The target is a rhodanese domain-containing protein from Actinomycetes, possibly a single domain of the full protein.

Target sequence: MREVPLDALIEAHPLGATVLDVREQQEYLSGHVPGAIHIPMGEVPARLQDVPHAQPLYVICASGGRSQVSAAQLEAAGYEAVSVQEGTKGWIARGQAVVTGGSPN

Starting binder, a nanobody: EVQLLESGGGLVQPGGSLRLSCAASGRTSGIIEMAWFRQAPGKERELVSEITLSGSAFYADSVKGRFTISRDNSKNTLYLQMNSLKPEDTAVYYCNAEVYRALLLYDYWGQGTLVTVSS

Backbone model:
């Protein structure tokens, strides 16, 4: 299972990076990386058809723990997933914009 | 507010076991994720394990297979079963709770409980 530093997502995001947020719904609603698709970690194995394909797919959670689990599961299923270190809390701490509510954008 | 109180730390020999507890009190509605962090002397605080409301868990590689996180949502209590303890597990262990309230996320921390693994 591959990890990338948060700076890698920050640099790739304006270029159209594909992001999967695996946090709980309330966490996603409170603020998420713009464009991030939401599938809670516990639902990922049952919802693979909803997971976007990308090279790579950036998997993000709150702090970088949960995303490691989901990225490993996705790699085993044939996705090119990477886990984003520091997570959405790191994204916010670095002053990056977030979207609130249930829509990716 | 949410108050977190850890207990169960102590001195144990290598290979031994301890069970940590963290009782949440106060305005506990809205707790969604709970976690254990630890901080060894001279080191930065590190994530040990976390568990979602539905019971999905993460474990740091250094503790996989030895530690088990669980939570009892009816008692608002978080547990960490620590088996096969090593001197490297010596640290202050902190309980963390993430609370969703009024469209915002808040983090609450306990004061910590000391675990010492030494012969």
């Amino acid at each position: 299972m591959r990890e990338v530093p948060l700076d890698a997502l920050i640099e790739a995001h304006p270029l159209g990076a594909t992001v999967l947020d695996v946090r709980e719904q309330q966490e996603y609603l409170s603020g998420h990386v713009p464009g991030a698709i939401h599938i809670p970690m516990g639902e990922v194995p049952a919802r693979l058809q909803d997971v976007p394909h990308a090279q790579p797919l950036y998997v993000i959670c709150a702090s970088g723990g949960r995303s490691q689990v989901s990225a490993a599961q996705l790699e085993a299923a044939g996705y090119e997933a990477v886990s984003v270190q520091e997570g959405t809390k790191g994204w916010i701490a670095r002053g990056q914009a977030v979207v609130t509510g249930g829509s990716p954008n | 507010e949410v108050q977190l109180l850890e207990s169960g730390g102590g001195l144990v020999q290598p290979g031994g076991s301890l069970r940590l507890s963290c009782a949440a009190s106060g305005r506990t509605s809205g707790i969604i994720e709970m976690a254990w962090f630890r901080q060894a002397p001279g080191k930065e605080r590190e994530l040990v394990s976390e568990i979602t409301l539905s019971g999905s868990a993460f474990y740091a590689d250094s503790v996989k297979g030895r530690f088990t996180i669980s939570r009892d949502n009816s008692k608002n209590t978080l547990y960490l079963q620590m088996n096969s303890l090593k001197p490297e597990d010596t640290a202050v262990y902190y309980c963390n709770a993430e609370v969703y309230r009024a469209l915002l996320l808040y983090d609450y921390w306990g004061q910590g409980t000391l675990v010492t693994v030494s012969s």

Both chains are numbered sequentially, with no antibody numbering scheme. The site spans target helices and loops, with acidic Glu24 and Glu27, basic Arg66 and Lys89, polar Gln26, Ser30 and Gln68, and nonpolar Val69. The nanobody meets it with all three binding loops, CDR1 to CDR3.

Every structure and binding outcome here is a computed prediction, with no measured affinity behind it. Each variant is compared with the template, the best design up to that point.

## Variant 1: CDR2 and CDR3

Q: The binder's Leu53 and Ser54 (CDR2) make no steady contact, while Tyr100 (CDR3) lies against target Gln26 and Ser30. What does L53Y + S54R + Y100F do?

A: Predicted binding is essentially unchanged, and the template stays. Tyr53 reaches target Glu24, Arg54 forms salt bridges with Glu24 and Glu43, and Phe100 keeps the old contacts. The contacts do not explain why these additions bring no gain.

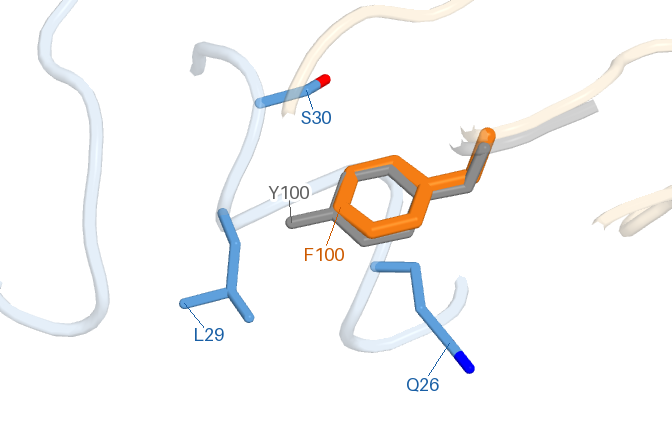
Y100F beside target Gln26, Leu29 and Ser30, with the old side chain gray, the new one orange and target residues blue. Here and below, any dashes link polar atoms that lie close in one sampled model; the text counts only contacts that most of the models share.

## Variant 2: Two CDR2 contacts

Q: In the binder, Thr52 touches target Glu24, and Phe58 covers Gly65, Gln68 and Val69. How does T52F + F58L fare?

A: It scores far below the template, and the model cannot place it reliably. A ring at 52 may crowd Glu24, or leucine may cover the helix less well than flat phenylalanine.

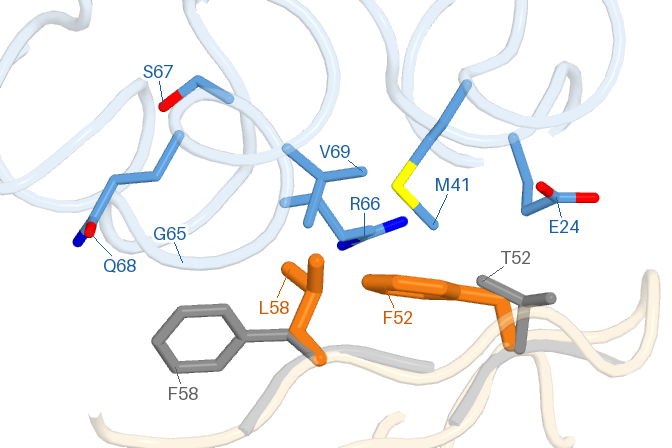
F58L + T52F overlaid on the template's pose, near target Glu24, Gly65, Gln68 and Val69.

## Variant 3: Two glutamates and a tyrosine

Q: The binder's Glu50 (CDR2) rests on target Arg66 and hydrogen-bonds to its backbone. Glu98 (CDR3) pairs with Lys89 but also touches like-charged Glu27, and Tyr100 meets Gln26 and Ser30. What follows from E50H + E98Y + Y100N?

A: Predicted binding is sharply reduced, with no trustworthy complex. Removing the acids facing both Arg66 and Lys89 is a plausible cause, though the lost ring could contribute.

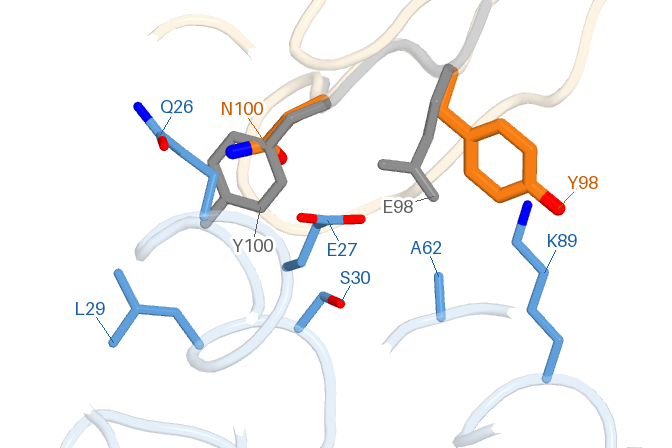
E98Y + Y100N overlaid on the template's pose, near target Gln26, Glu27, Ser30 and Lys89.

## Variant 4: Positions 50 and 105

Q: The binder's Glu50 engages target Arg66, and Leu105 (CDR3) sits against Glu27 and Ser30. What about E50F + L105M?

A: This variant is much less likely to bind, by the model, and its placement is uncertain. Leucine to methionine is chemically mild, so suspicion falls on phenylalanine, which cannot replace the acid's hydrogen bond.

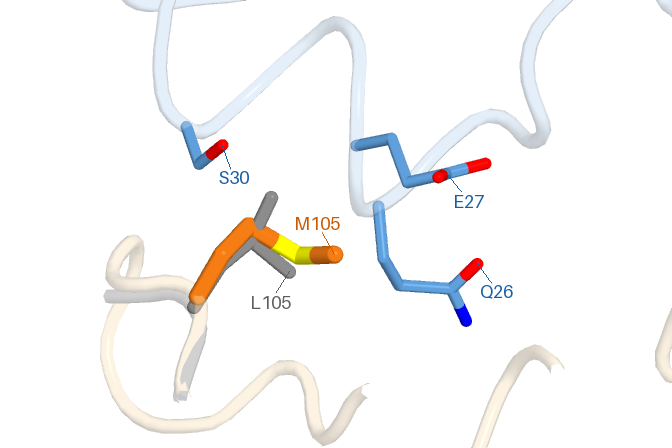
L105M overlaid on the template's pose, near target Gln26, Glu27 and Ser30.

## Variant 5: Two charge reversals

Q: The binder's Glu33 (CDR1) forms a salt bridge with target Arg66 but lies near Glu27. Arg101 (CDR3) has no steady partner. What does E33R + R101E bring?

A: Predicted binding is greatly improved, and both edits enter the template. Arg33 sits near like-charged Arg66 and Lys89, and Glu101 makes no steady contact, so their own contacts hardly explain the gain. However, the binder's Thr52 and Ser54 now hydrogen-bond to target Glu24. Relieving the repulsion with Glu27 may let the nanobody settle better.

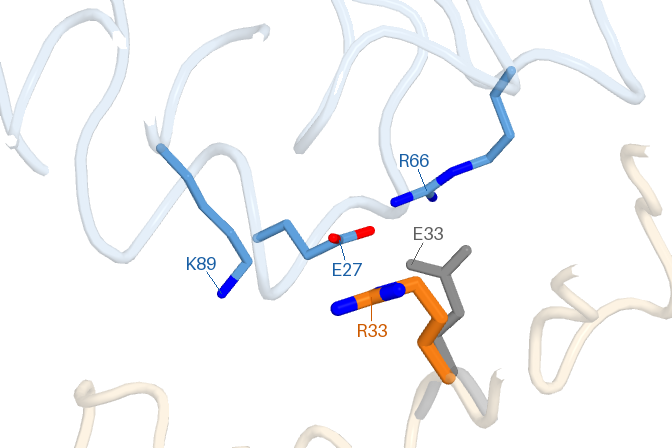
E33R among target Glu27, Arg66 and Lys89.

## Variant 6: Aromatics in CDR3

Q: The binder's Leu103 grazes target Ser30, and Asp107 forms a salt bridge with Lys89. How does L103F + D107W compare?

A: It falls far below the template in predicted binding, with no dependable pose. Tryptophan cannot form that salt bridge, and the added bulk may disturb CDR3.

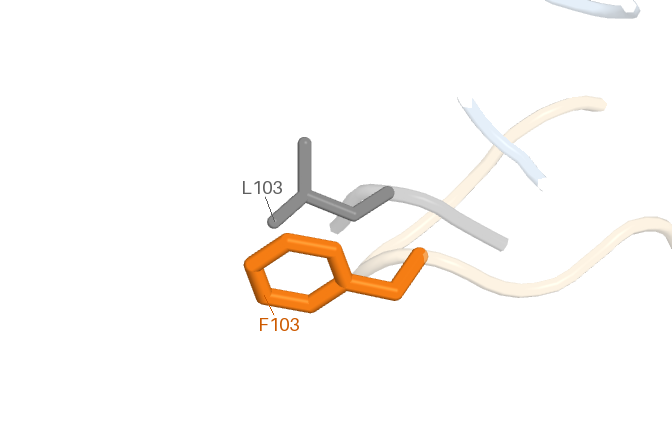
L103F overlaid on the template's pose, with no target residue close enough to draw.

## Variant 7: Threonine and proline

Q: The binder's Ala57 (CDR2) only brushes target Met41 and Val69, and Tyr100 now rests on Gln26 alone. What happens with A57T + Y100P?

A: The variant scores above the template and replaces it. Thr57 and Pro100 touch the same residues as their predecessors, leaving the gain unexplained by contacts. Proline might stiffen CDR3 usefully, but neither edit is tested alone.

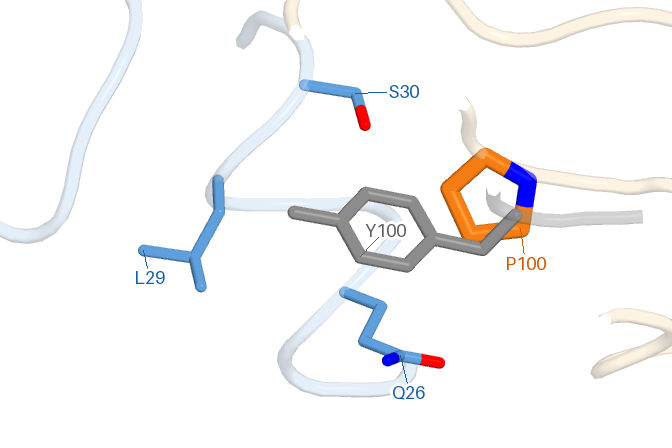
Y100P beside target Gln26, Leu29 and Ser30.

## Variant 8: Three larger side chains

Q: The binder's Thr52 hydrogen-bonds to target Glu24 and nestles against it and Arg66. Pro100 touches Gln26, while Leu103 skims the target's Ser30 and Thr100. Where does T52K + P100F + L103Y land?

A: Far below the template, and without a reliable pose. Lysine might seem to suit Glu24, but it is long and would bring positive charge beside Arg66. The extra bulk at 103 may also matter.

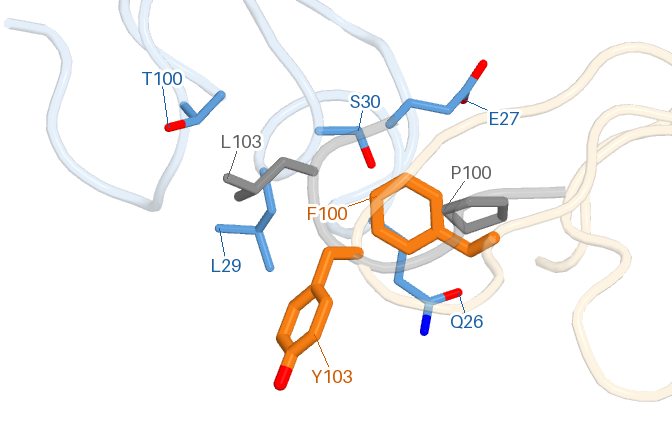
L103Y + P100F overlaid on the template's pose, near target Gln26, Ser30 and Thr100.

## Variant 9: Positions 53, 54 and 100

Q: The binder's Leu53 has no steady contact, Ser54 hydrogen-bonds to target Glu24, and Pro100 touches Gln26. What does L53Y + S54R + P100F do here?

A: It is more likely to bind, by the model, and becomes the template. Tyr53 lies against Glu24 and Gln26 and hydrogen-bonds to Gln26. Arg54 bridges the acidic Glu24 and Glu43, and Phe100 keeps the Gln26 contact. The same three residues brought no gain in variant 1, so intervening edits may have positioned CDR2 to use them.

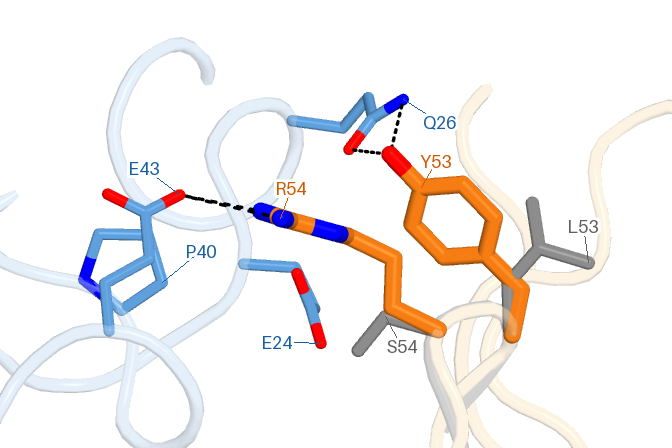
S54R + L53Y with target Glu24, Gln26, Pro40 and Glu43.

## Variant 10: Positions 58, 98 and 107

Q: The binder's Phe58 covers target Gly65 and Gln68. Glu98 and Asp107 both pair with Lys89, and Glu98 also presses on Glu27. How does F58Y + E98D + D107W fare?

A: Predicted binding is reduced, so the template stands. Tyr58 adds a hydrogen bond to Gln68. The shorter Asp98 keeps its salt bridge and stays near Glu27 without packing on it, while Trp107 merely leans on Lys89. Losing one salt bridge may outweigh the new hydrogen bond.

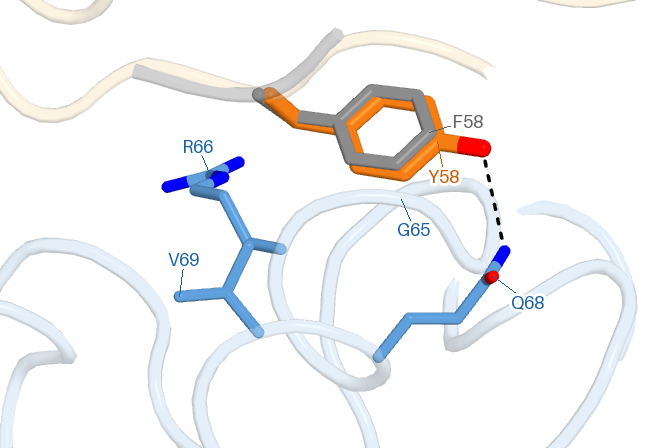
F58Y beside target Gly65, Arg66, Gln68 and Val69.

## Variant 11: One smaller, one larger

Q: The binder's Ile32 (CDR1) touches target Gln26 and Glu27, while Thr57 lightly contacts Met41 and Val69. What comes of I32V + T57F?

A: Predicted binding is improved, and both edits carry forward. Val32 touches only Gln26, and Phe57 remains peripheral. Elsewhere, the binder's Arg33 gains a hydrogen bond to target Ser63, Glu98 packs against Lys89, and Leu105 leaves Ser30. A small repositioning could account for the gain.

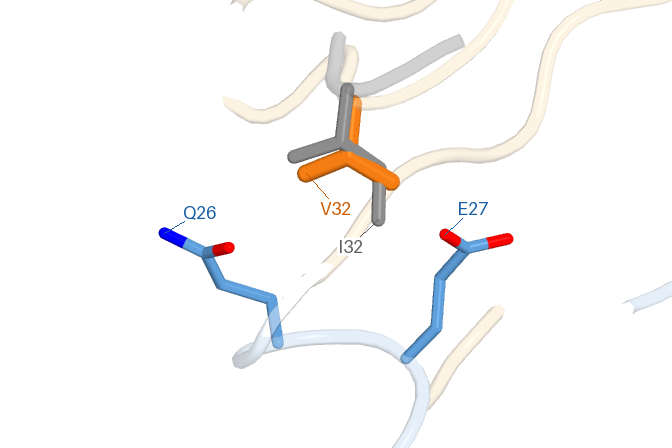
I32V beside target Gln26 and Glu27.

## Variant 12: Glycine and leucine

Q: The binder's Arg33 hydrogen-bonds to target Ser63, close to Arg66 and Lys89, and Phe58 covers Gly65 and Gln68. What is the effect of R33G + F58L?

A: The variant scores far below the template, and no convincing pose emerges. Glycine removes repulsion but also the side chain that reaches Ser63. Leu58 shares this outcome with variant 2, suggesting that the ring matters.

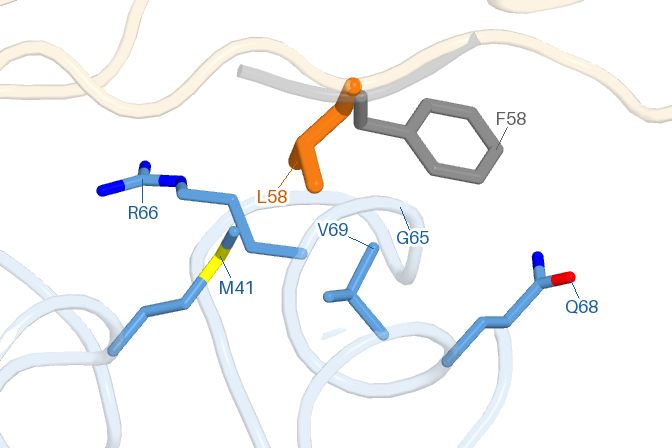
F58L overlaid on the template's pose, near target Gly65, Gln68 and Val69.

## Variant 13: Serine and glutamate

Q: The binder's Tyr53 contacts target Glu24 and hydrogen-bonds to Gln26, while Asp107 pairs with Lys89. What about Y53S + D107E?

A: Predicted binding drops steeply, and the model finds no firm placement. Serine probably cannot span the distance tyrosine does. Glutamate keeps the charge, but its extra length may fit poorly.

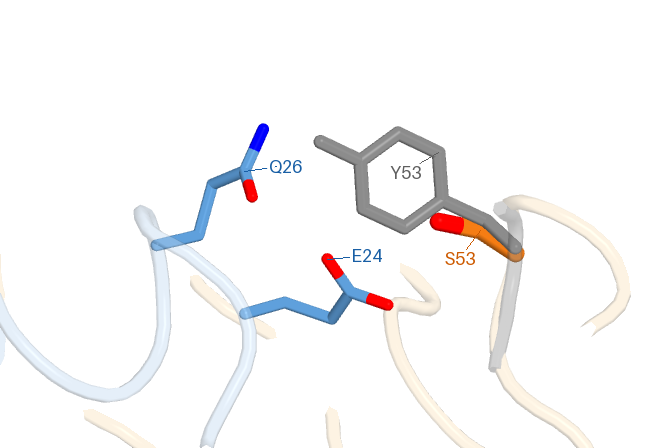
Y53S overlaid on the template's pose, near target Glu24 and Gln26.

## Variant 14: Positions 103 and 107

Q: The binder's Leu103 just reaches target Ser30, and Asp107 is salt-bridged to Lys89. How does L103W + D107R compare?

A: It is far less likely to bind, by the model, and its pose is unresolved. Arginine would turn attraction to Lys89 into repulsion, though tryptophan may share the blame.

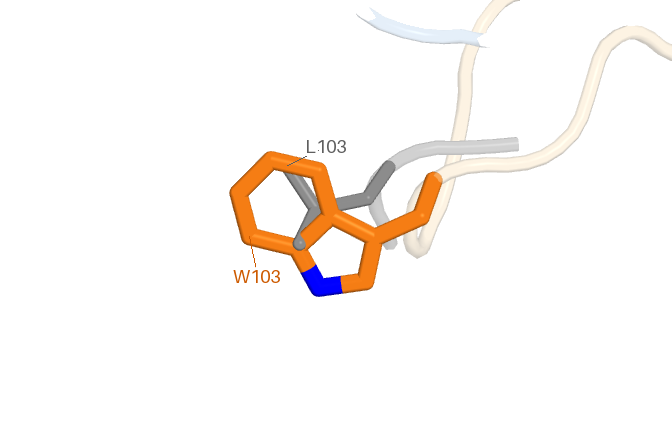
L103W overlaid on the template's pose, with no target residue near enough to show.

## Variant 15: CDR1 and CDR2

Q: The binder's Val32 touches target Gln26, Tyr53 engages Glu24 and Gln26, and Ser56 (CDR2) rests on Met41. What does V32L + Y53T + S56T do?

A: Predicted binding is greatly reduced. Leu32 and Thr56 keep their partners, but Thr53 has no steady contact, and the binder's Thr52 loses its hydrogen bond to Glu24. This points to Tyr53 helping to hold CDR2 in place in this template.

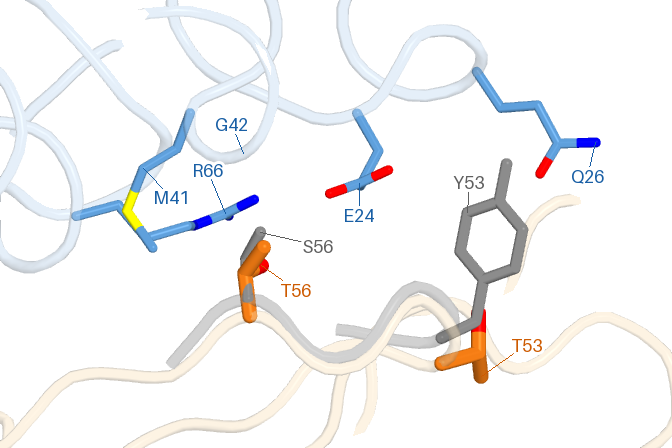
S56T + Y53T near target Glu24, Gln26, Met41 and Arg66.

## Variant 16: Positions 52, 56 and 105

Q: The binder's Thr52 hydrogen-bonds to target Glu24 and touches Arg66, Ser56 meets Met41, and Leu105 lies against Glu27. Where does T52A + S56F + L105I land?

A: It scores far below the template and cannot be placed with confidence. Alanine lacks the hydroxyl that serves Glu24, and phenylalanine may crowd Met41, though neither effect is isolated.

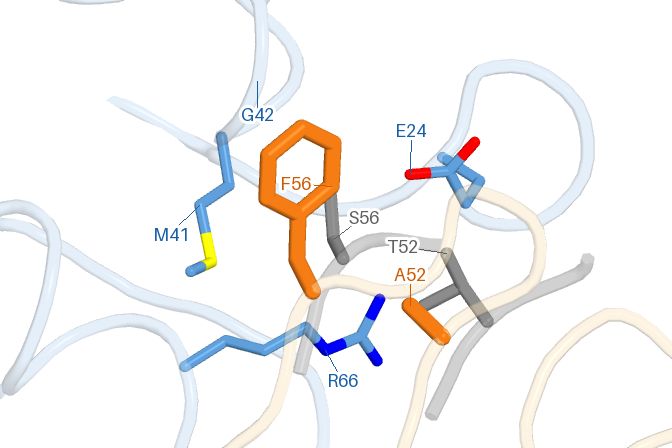
S56F + T52A overlaid on the template's pose, near target Glu24, Met41, Gly42 and Arg66.

## What this target wants

The best design is variant 11, which carries I32V + E33R + L53Y + S54R + A57F + Y100F + R101E. It scores far above the start, with a confidently modelled interface.

Final sequence: EVQLLESGGGLVQPGGSLRLSCAASGRTSGIVRMAWFRQAPGKERELVSEITYRGSFFYADSVKGRFTISRDNSKNTLYLQMNSLKPEDTAVYYCNAEVFEALLLYDYWGQGTLVTVSS

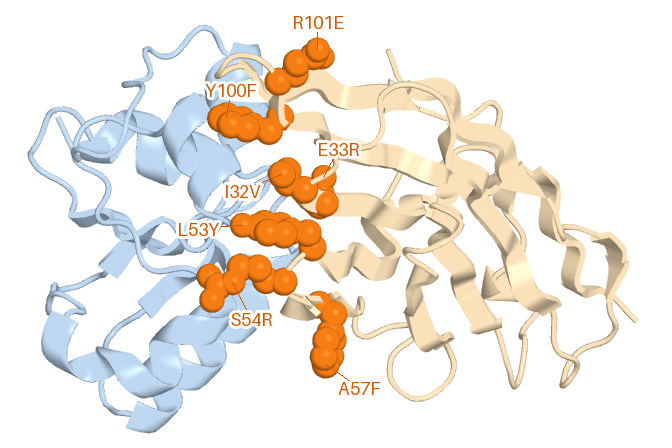
The final complex, with the target pale blue, the binder pale orange and side chains that differ from the start as orange spheres.

Because every variant combines edits, preferences at single positions are inferences. In the binder's CDR2, the predictions favor an acid at 50 for target Arg66, a small hydroxyl-bearing residue at 52 for Glu24, and tyrosine at 53 for Gln26. They also favor arginine at 54 for Glu24 and Glu43, and an aromatic ring at 58 over Gly65 and Gln68.

In CDR1, the favored pair is a compact Val32 against target Gln26 and Arg33 reaching Ser63. In CDR3, it is Glu98 and Asp107 around target Lys89, supported by Leu105 against Glu27. Binder position 100 is more permissive, accepting tyrosine, proline or phenylalanine beside Gln26.

The predictions argue against replacing the binder's Glu50, Thr52 or Asp107, shrinking Tyr53, putting leucine at 58, or adding an aromatic at 103. An extra hydrogen bond or salt bridge does not guarantee better predicted binding, since its value appears to depend on how the rest of the nanobody sits.